# Side-chain swaps in a minibinder for a tetratricopeptide repeat protein

The target is a tetratricopeptide repeat protein from Marinobacter.

Target sequence: MQTNPELAKSFAREGQLALEQGRKNAAVEAWQKAVELDPGNAVVVNNLALVMKDQHRFAEAAKLLEAGISGSPDVAELHYNLAVIAELYLLELDKALTHYNRYRALTEEDNKLVTGWIADLERRLQ

Starting binder sequence: SEEEEEELEELEQIVKRFFEKLLEDLEDSEEDDDSIRAIAIRELYRFAVLLAHDGFDPKDVVELIIEEMKENGFEEEYIEEFEEKARAFFKQ

Predicted starting complex, target first:
Amino acid sequence: MQTNPELAKSFAREGQLALEQGRKNAAVEAWQKAVELDPGNAVVVNNLALVMKDQHRFAEAAKLLEAGISGSPDVAELHYNLAVIAELYLLELDKALTHYNRYRALTEEDNKLVTGWIADLERRLQ
Amino acid sequence: SEEEEEELEELEQIVKRFFEKLLEDLEDSEEDDDSIRAIAIRELYRFAVLLAHDGFDPKDVVELIIEEMKENGFEEEYIEEFEEKARAFFKQ
């Protein structure tokens, strides 16, 4: 009998294979099942959100990333992708600033582009 | 190609939405017109860099922003300022 963690891993692999084969809808379907079984899998959350973004499902991608952050708050890539979607596609600039700041704190690298984006958003939101 | 045309149409919509939001926000400002245009140019440059980082072709990004600046009545001096700064950055 396959346990929920093993079944979630199976759907995650199925989604990755489907994506590599160019079957985006099949990848989304498999990854949605994987997230239902293991909502804390940041890799699957991130991959699913990026495919949703490519499909112009921006609000859904953002909600998925927010849920993933609740389970994995220290995964920098989730914050980066949420910030970009919020800024470019949803025009939610305060949310974008929050998550760019979190991304910068988590990466510890001096990312001059992100630092510049934060500074510009702070000026605009003042 | 069809894929290239779809990407350009998507980019055009993103740029138009950004312009509408930016100008709406700046129209509510108490700044004078020259200050508003200077602020807008700074924001448009940042926006161009973000779009390129998100995967759009920098040439297409710059050209579409310039066209939108013209449609919104920006004077040539400000359009040239934006273009010079953006193209210099993307050459690096």
């Amino acid at each position: 009998m396959q346990t929920n963690p093993e079944l979630a891993k199976s759907f995650a692999r199925e989604g990755q294979l489907a994506l590599e084969q160019g079957r985006k809808n099949a990848a989304v379907e498999a990854w949605q099942k994987a997230v239902e079984l293991d909502p804390g899998n940041a890799v699957v959350v991130n991959n699913l959100a990026l495919v949703m973004k490519d499909q112009h499902r921006f609000a859904e991608a953002a909600k998925l990333l927010e849920a993933g952050i609740s389970g994995s708050p220290d995964v920098a890539e989730l914050h980066y992708n949420l910030a970009v979607i919020a800024e470019l596609y949803l025009l939610e600039l305060d949310k974008a600033l929050t998550h760019y700041n979190r991304y910068r704190a988590l990466t510890e690298e001096d990312n001059k582009l992100v630092t510049g984006w934060i500074a510009d958003l702070e000026r605009r939101l003042q | 190609s069809e894929e290239e045309e779809e990407e350009l149409e998507e980019l055009e919509q993103i740029v138009k939405r950004f312009f509408e939001k930016l100008l709406e926000d700046l129209e509510d400002s108490e700044e004078d017109d020259d200050s508003i245009r200077a602020i807008a140019i700074r924001e448009l440059y940042r926006f161009a860099v973000l779009l390129a980082h998100d995967g759009f072709d920098p040439k297409d990004v710059v050209e579409l922003i310039i066209e939108e600046m013209k449609e919104n009545g920006f004077e040539e001096e400000y359009i040239e300022e934006f273009e010079e700064k953006a193209r210099a950055f993307f050459k690096q």

All structures and outcomes here are computed predictions about the interface, not measurements.

## Variant 1

Q: Binder Leu51 rests against target Leu88. What happens on changing leucine 51 to tyrosine?

A: The variant is predicted to bind worse, so the starting design remains the current lead. The model cannot place it reliably on the target. A large ring with a polar tip may suit this nonpolar contact less well than leucine.

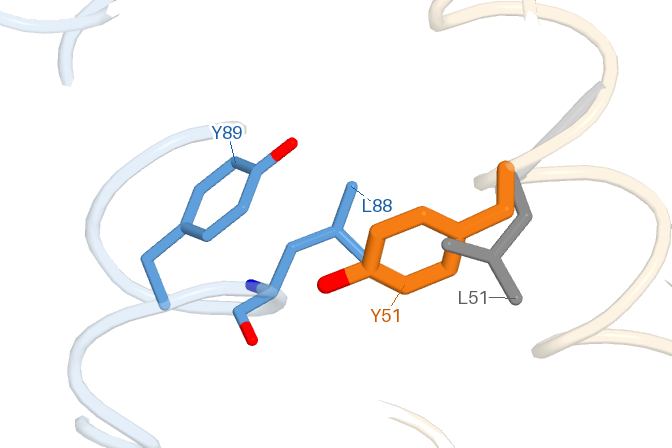
Leucine 51 to tyrosine, overlaid on the earlier pose, with the old side chain gray, the new one orange and target Leu88 and Tyr89 blue. These views use one predicted model apiece and draw its polar contacts as dashes; the text counts only contacts that most of the models share.

## Variant 2

Q: Binder Glu10 touches and hydrogen-bonds to target His56, while binder Arg17 meets target Leu91 and bonds to the Tyr89 backbone. What about glutamate 10 to leucine with arginine 17 to lysine?

A: The calculation favors the pair, and both swaps enter the current lead. Leu10 lies against target His56 and Phe58, while Lys17 only grazes Leu91. Covering those rings may outweigh the lost hydrogen bonds, though neither swap is tested alone.

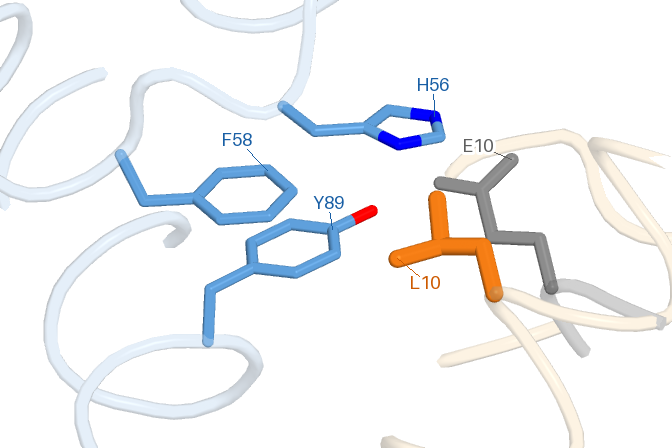
Glutamate 10 to leucine, beside target His56, Phe58 and Tyr89.

## Variant 3

Q: Binder Asp54 forms a salt bridge with target Lys53, hydrogen-bonds to Tyr89 and touches Leu88. How does aspartate 54 to glutamine fare?

A: The predicted effect is strongly negative, and no dependable complex emerges. Glutamine is neutral and longer, so it probably gives up the salt bridge and misaligns the hydrogen bond.

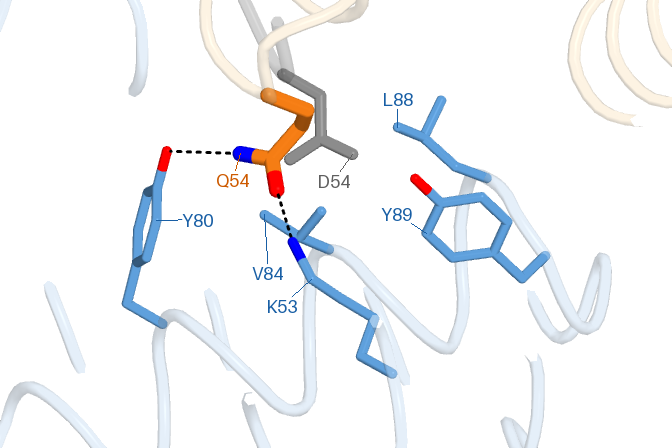
Aspartate 54 to glutamine, among target Lys53, Tyr80, Val84, Leu88 and Tyr89.

## Variant 4

Q: Binder Leu10 covers target His56 and Phe58, Lys21 brushes target Leu91 and Arg124, Glu43 pairs with target Arg124, and Leu51 meets target Leu88. What follows from leucine 10 to tyrosine, lysine 21 to serine, glutamate 43 to lysine and leucine 51 to arginine?

A: The set is expected to hurt greatly, and its placement is uncertain. Lys43 might repel target Arg124, and Arg51 would bring charge to a nonpolar contact, but their effects cannot be separated from the others.

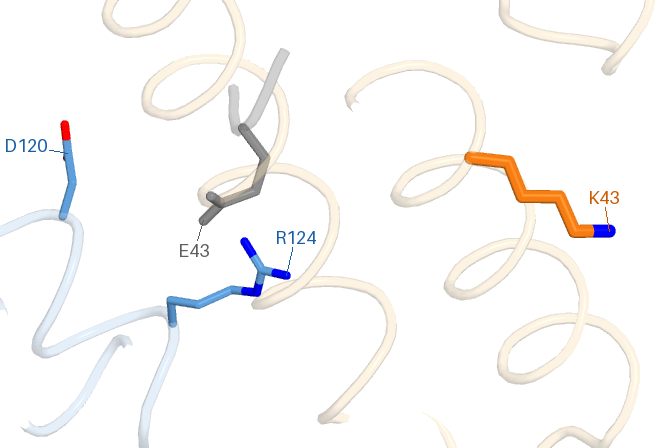
Glutamate 43 to lysine, overlaid on the earlier pose near target Asp120 and Arg124.

## Variant 5

Q: Binder Lys21 and Glu43 keep those contacts, Arg46 pairs with target Asp120, and Leu50 nestles among target Glu87, Leu88 and Trp117. What about lysine 21 to proline, glutamate 43 to lysine, arginine 46 to histidine and leucine 50 to isoleucine?

A: By the model, this variant is far less likely to bind. It has no clear docking position. Proline may disrupt the binder's first helix, while the second probably loses salt bridges.

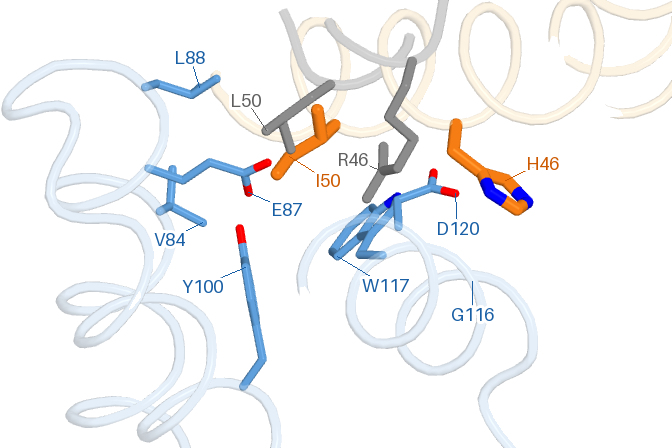
Leucine 50 to isoleucine and arginine 46 to histidine, near target Glu87, Leu88, Trp117 and Asp120.

## Variant 6

Q: Binder Asp25, on the first helix, forms a salt bridge with target Arg124. What does aspartate 25 to lysine do?

A: The variant is predicted to bind far better and becomes the current lead. Lys25 lies along target Arg124 and Gln126, hydrogen-bonding to the latter's backbone. Binder Phe18 gains contact with target Arg124, Glu43 loses its bridge to it, and Leu10 trades target Phe58 for Tyr89. The benefit may come from this broader resettling as well as lysine's reach.

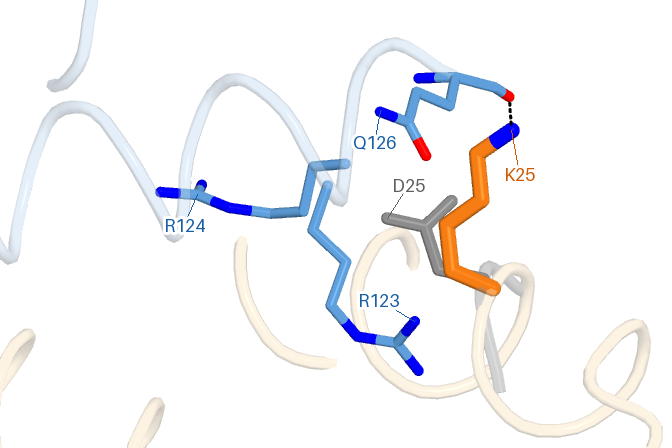
Aspartate 25 to lysine, with the old binder overlaid on the new pose, near target Arg123, Arg124 and Gln126.

## Variant 7

Q: Binder Leu51 still sits against target Leu88. How does leucine 51 to methionine compare?

A: The calculation strongly disfavors it and finds no trustworthy arrangement. Both side chains are nonpolar and similar in size, which suggests that leucine's branched shape matters here.

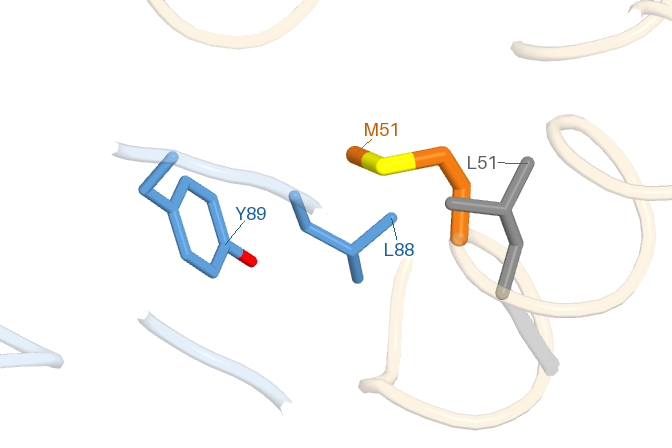
Leucine 51 to methionine, beside target Leu88 and Tyr89.

## Variant 8

Q: Binder Phe18 leans on target Arg124, and Arg42 pairs with target Asp120 near the like-charged Arg123. What about phenylalanine 18 to tryptophan with arginine 42 to asparagine?

A: The predicted effect is negative. Trp18 keeps the Arg124 contact, Asn42 has no lasting partner, and binder Phe47 leaves target Leu88. Either the bulkier ring or the change at 42 could be responsible.

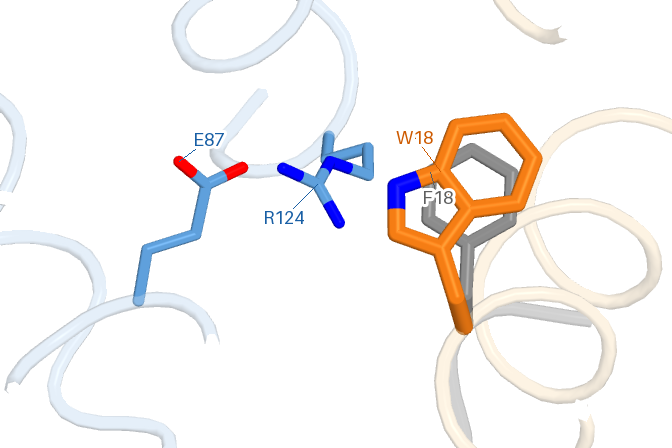
Phenylalanine 18 to tryptophan, near target Glu87 and Arg124.

## Variant 9

Q: Binder Leu10 touches target His56 and Tyr89, Phe18 and Lys21 meet target Arg124, and His53 hydrogen-bonds to target Tyr80 while touching Trp117. What follows from leucine 10 to glutamine, phenylalanine 18 to valine, lysine 21 to phenylalanine and histidine 53 to tyrosine?

A: This combination is predicted to bind much worse, with its position unresolved. Poorer nonpolar packing on the first helix or crowding by Tyr53 could contribute.

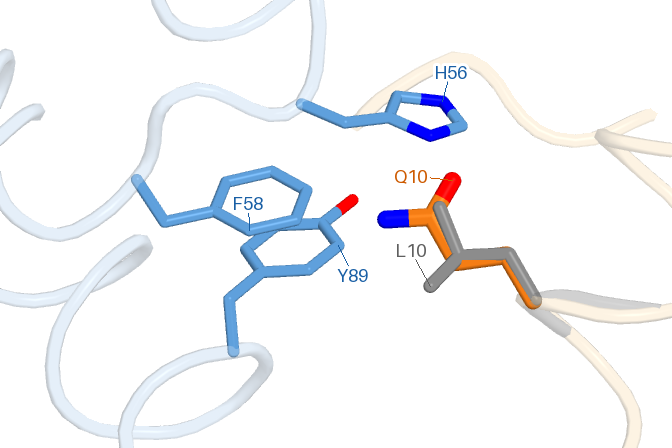
Leucine 10 to glutamine, overlaid on the earlier pose near target His56, Phe58 and Tyr89.

## Variant 10

Q: Binder Arg46 touches target Gly116, makes a backbone hydrogen bond with Trp117 and forms a salt bridge with Asp120. What does arginine 46 to lysine do?

A: The swap is expected to hurt badly. Lys46 merely rests against target Asp120, and binder Lys21 and Ile39 lose contact with target Arg124 and Arg123, respectively. Some contacts appear elsewhere, but positive charge alone seems unable to replace arginine's broad, hydrogen-bonding tip.

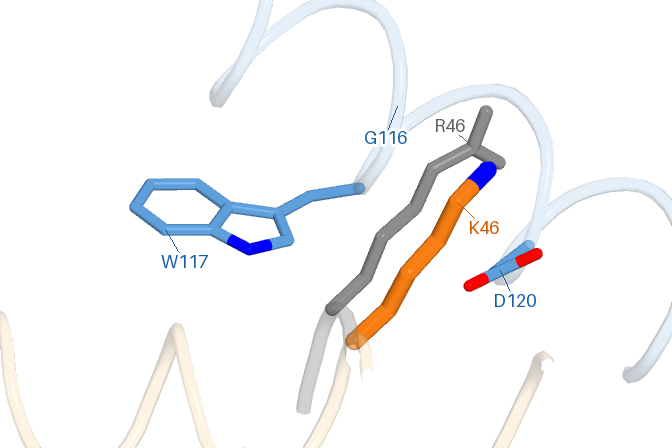
Arginine 46 to lysine, beside target Gly116, Trp117 and Asp120.

## Variant 11

Q: Binder Leu50 fits against target Leu88 and Trp117, whereas Pro58, on the binder's third helix, has no regular target contact. What about leucine 50 to phenylalanine with proline 58 to alanine?

A: The pair is heavily disfavored by the calculation, which yields no convincing complex. The ring may crowd the space leucine fills, although losing proline could also alter the fold.

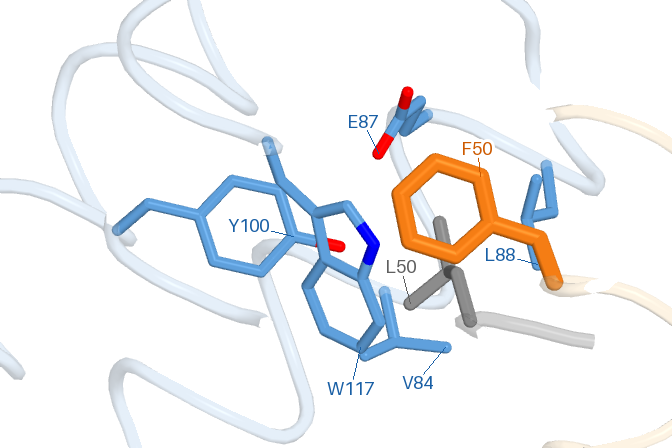
Leucine 50 to phenylalanine, among target Val84, Glu87, Leu88, Tyr100 and Trp117.

## Variant 12

Q: Binder Arg42 pairs with target Asp120 and lies close to Arg123. How does arginine 42 to glutamine fare?

A: Predicted binding is about the same, and the swap is not kept. Gln42 has no stable partner, binder Glu43 gains packing against target Arg123, and binder His53 loses its bond to target Tyr80. Removing an attraction and a repulsion together may roughly cancel out.

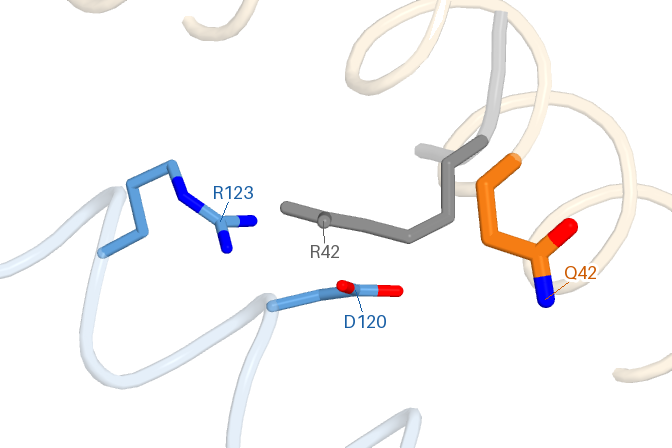
Arginine 42 to glutamine, near target Asp120 and Arg123.

## Variant 13

Q: Binder Leu10 touches target His56 and Tyr89, Val49 skims target Leu113 and Trp117, Leu51 meets target Leu88, and the binder's loop residue Phe56 grazes target Tyr89. What about leucine 10 to phenylalanine, valine 49 to threonine, leucine 51 to phenylalanine and phenylalanine 56 to histidine?

A: The model makes binding much less likely. Phe10 adds target Phe58, Phe51 adds target Tyr89, binder His56 hydrogen-bonds to that tyrosine, and Thr49 disengages. Meanwhile, binder Phe18 and Lys21 leave target Arg124, and Lys25 loses its bond to target Gln126. Gains at one end may come at the other's expense.

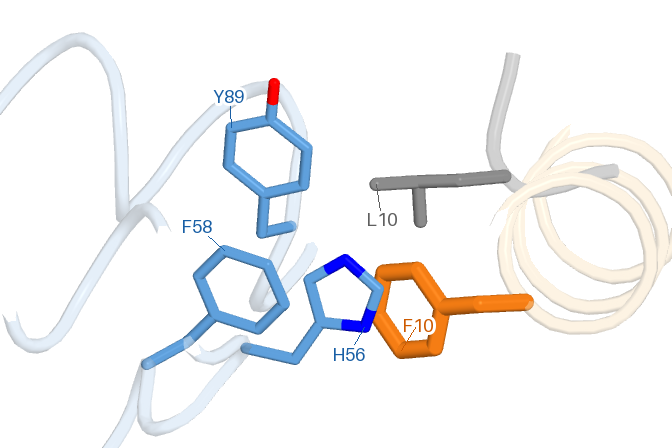
Leucine 10 to phenylalanine, beside target His56, Phe58 and Tyr89.

## Variant 14

Q: Binder Ile39 touches target Arg123, Glu43 pairs with that arginine beside target Asp120, Leu50 meets target Leu88 and Trp117, and Gly73 has no steady partner. What follows from isoleucine 39 to leucine, glutamate 43 to threonine, leucine 50 to phenylalanine and glycine 73 to aspartate?

A: A large negative effect is predicted, without a reliable bound structure. Phe50 recurs from variant 11, strengthening the suspicion of crowding, though threonine also removes a salt-bridging charge.

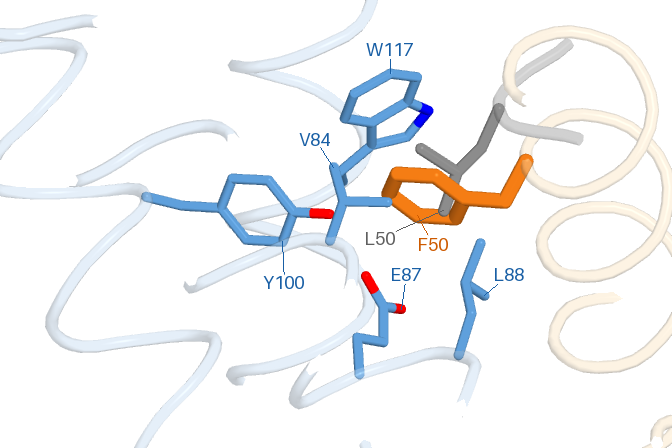
Leucine 50 to phenylalanine, near target Glu87, Leu88 and Trp117.

## Variant 15

Q: Binder Glu43 bridges to target Arg123 while touching the like-charged Asp120. What does glutamate 43 to aspartate do?

A: The calculation shows essentially no preference, so Glu43 stays. Asp43 keeps those interactions and also packs against Arg123. Either acid seems able to reach the arginine.

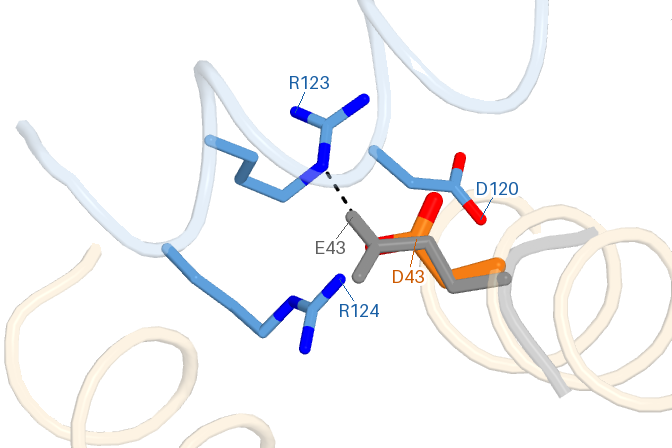
Glutamate 43 to aspartate, beside target Asp120, Arg123 and Arg124.

## Variant 16

Q: Binder Lys25 contacts target Arg124 and Gln126, and Leu51 contacts target Leu88. What about lysine 25 to aspartate with leucine 51 to methionine?

A: Together they are expected to hurt severely. Asp25 pairs with target Arg124 and Met51 still touches Leu88, but binder Phe18 and Lys21 leave that arginine. Methionine alone is strongly disfavored in variant 7, so aspartate need not be the cause.

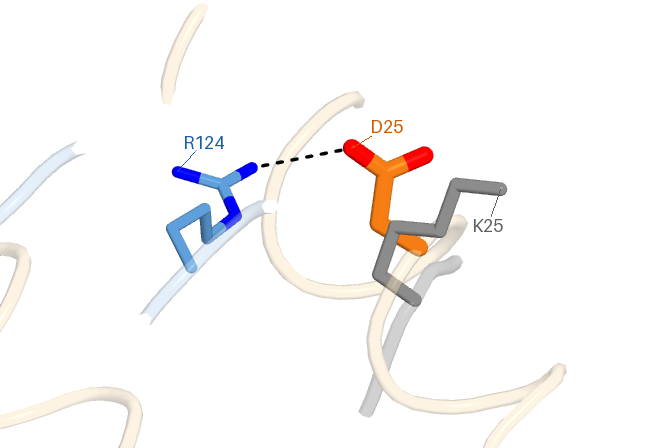
Lysine 25 to aspartate, with the old binder overlaid on the new pose, beside target Arg124.

## Variant 17

Q: Binder Lys25 meets target Arg124 and Gln126, Glu43 pairs with target Arg123, Arg46 pairs with target Asp120, and Leu50 touches target Leu88 and Trp117. What follows from lysine 25 to glutamate, glutamate 43 to glutamine, arginine 46 to valine and leucine 50 to histidine?

A: The variant is predicted to bind worse. Glu25 bridges to target Arg124, which Gln43 also touches, and His50 keeps leucine's partners while hydrogen-bonding to target Glu87. Val46 touches target Asp120 but cannot pair with its charge. The new polar contacts may only partly repay those lost.

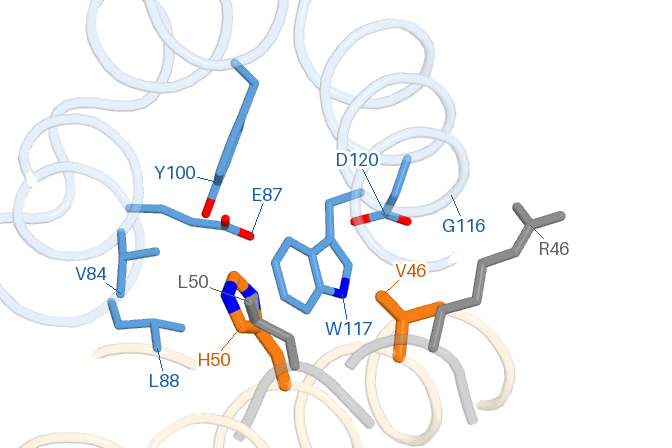
Leucine 50 to histidine and arginine 46 to valine, near target Glu87, Leu88, Trp117 and Asp120.

## Variant 18

Q: Binder Ile14 rests on target Tyr89, Lys17 touches target Leu91, Arg46 engages target Gly116, Trp117 and Asp120, and Val49 brushes target Leu113 and Trp117. What about isoleucine 14 to alanine, lysine 17 to isoleucine, arginine 46 to glutamine and valine 49 to serine?

A: The calculation strongly disfavors the set and leaves its docking uncertain. Smaller side chains at 14 and 49 probably sacrifice nonpolar contact, while glutamine lacks arginine's charge.

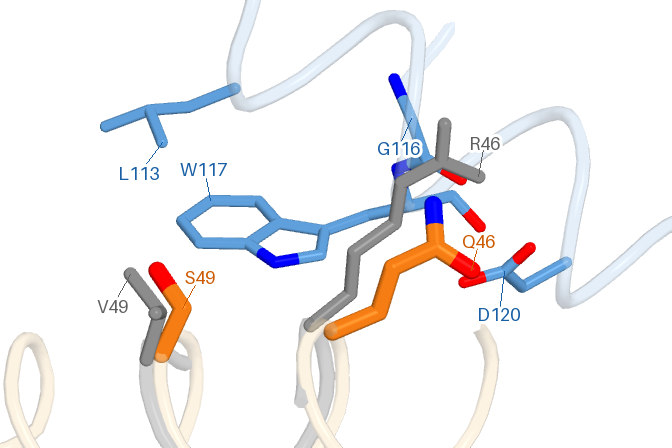
Arginine 46 to glutamine and valine 49 to serine, overlaid on the earlier pose near target Leu113, Gly116, Trp117 and Asp120.

## Variant 19

Q: Binder Lys21 and Lys25 touch target Arg124, and Lys25 also bonds to target Gln126. Binder Glu31 and Glu77 have no lasting target contact. What follows from lysine 21 to arginine, lysine 25 to aspartate, glutamate 31 to leucine and glutamate 77 to aspartate?

A: The predicted effect is positive, and all four swaps join the current lead. Asp25 now pairs with target Arg123, Arg21 skims target Leu91 and Leu93, and Leu31 and Asp77 remain without partners. Binder Glu43 adds a bridge to target Arg124, and Leu50 regains target Glu87. Acids engaging both arginines may explain why aspartate works here, unlike in the earlier designs where it meets Arg124, but no single swap can be credited.

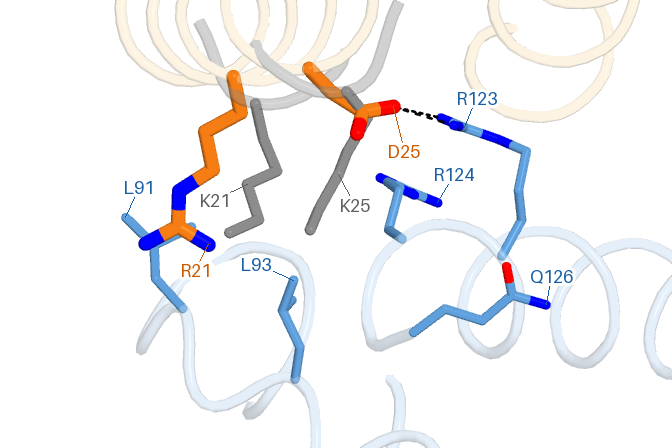
Lysine 25 to aspartate and lysine 21 to arginine, near target Leu91, Leu93, Arg123, Arg124 and Gln126.

## The resulting design

Variant 19 is the best overall and is predicted to bind far better than the start. It carries Leu10, Lys17, Arg21, Leu31 and Asp77, with position 25 back to its original aspartate.

Final binder sequence: SEEEEEELELLEQIVKKFFERLLEDLEDSELDDDSIRAIAIRELYRFAVLLAHDGFDPKDVVELIIEEMKENGFEEDYIEEFEEKARAFFKQ

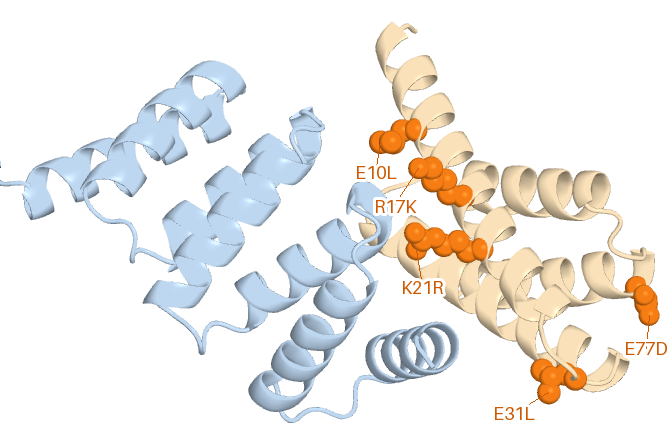
The final complex, with the target pale blue, the binder pale orange and side chains that differ from the start as orange spheres.

## What this target wants from a binder

On the binder's second helix, the predictions favor a nonpolar center: Phe47, Leu50 and Leu51 around target Leu88, with Leu50 also meeting Trp117. Polar anchors flank it, with Asp54 engaging target Lys53 and Tyr89, Arg46 engaging target Asp120, and His53 bonding to target Tyr80.

On the first helix, they favor nonpolar Leu10 and Ile14 against target Tyr89, and Phe18 against target Arg124. The preferred charge at binder position 25 depends on the accompanying swaps. Back on the second helix, position 43 accepts either acid opposite target Arg123, and 42 tolerates glutamine.

The clearest swaps to avoid, each disfavored alone, are lysine at 46, tyrosine or methionine at 51, and glutamine at 54. Phenylalanine at 50 and lysine at 43 are also suspect, though they appear only in combinations.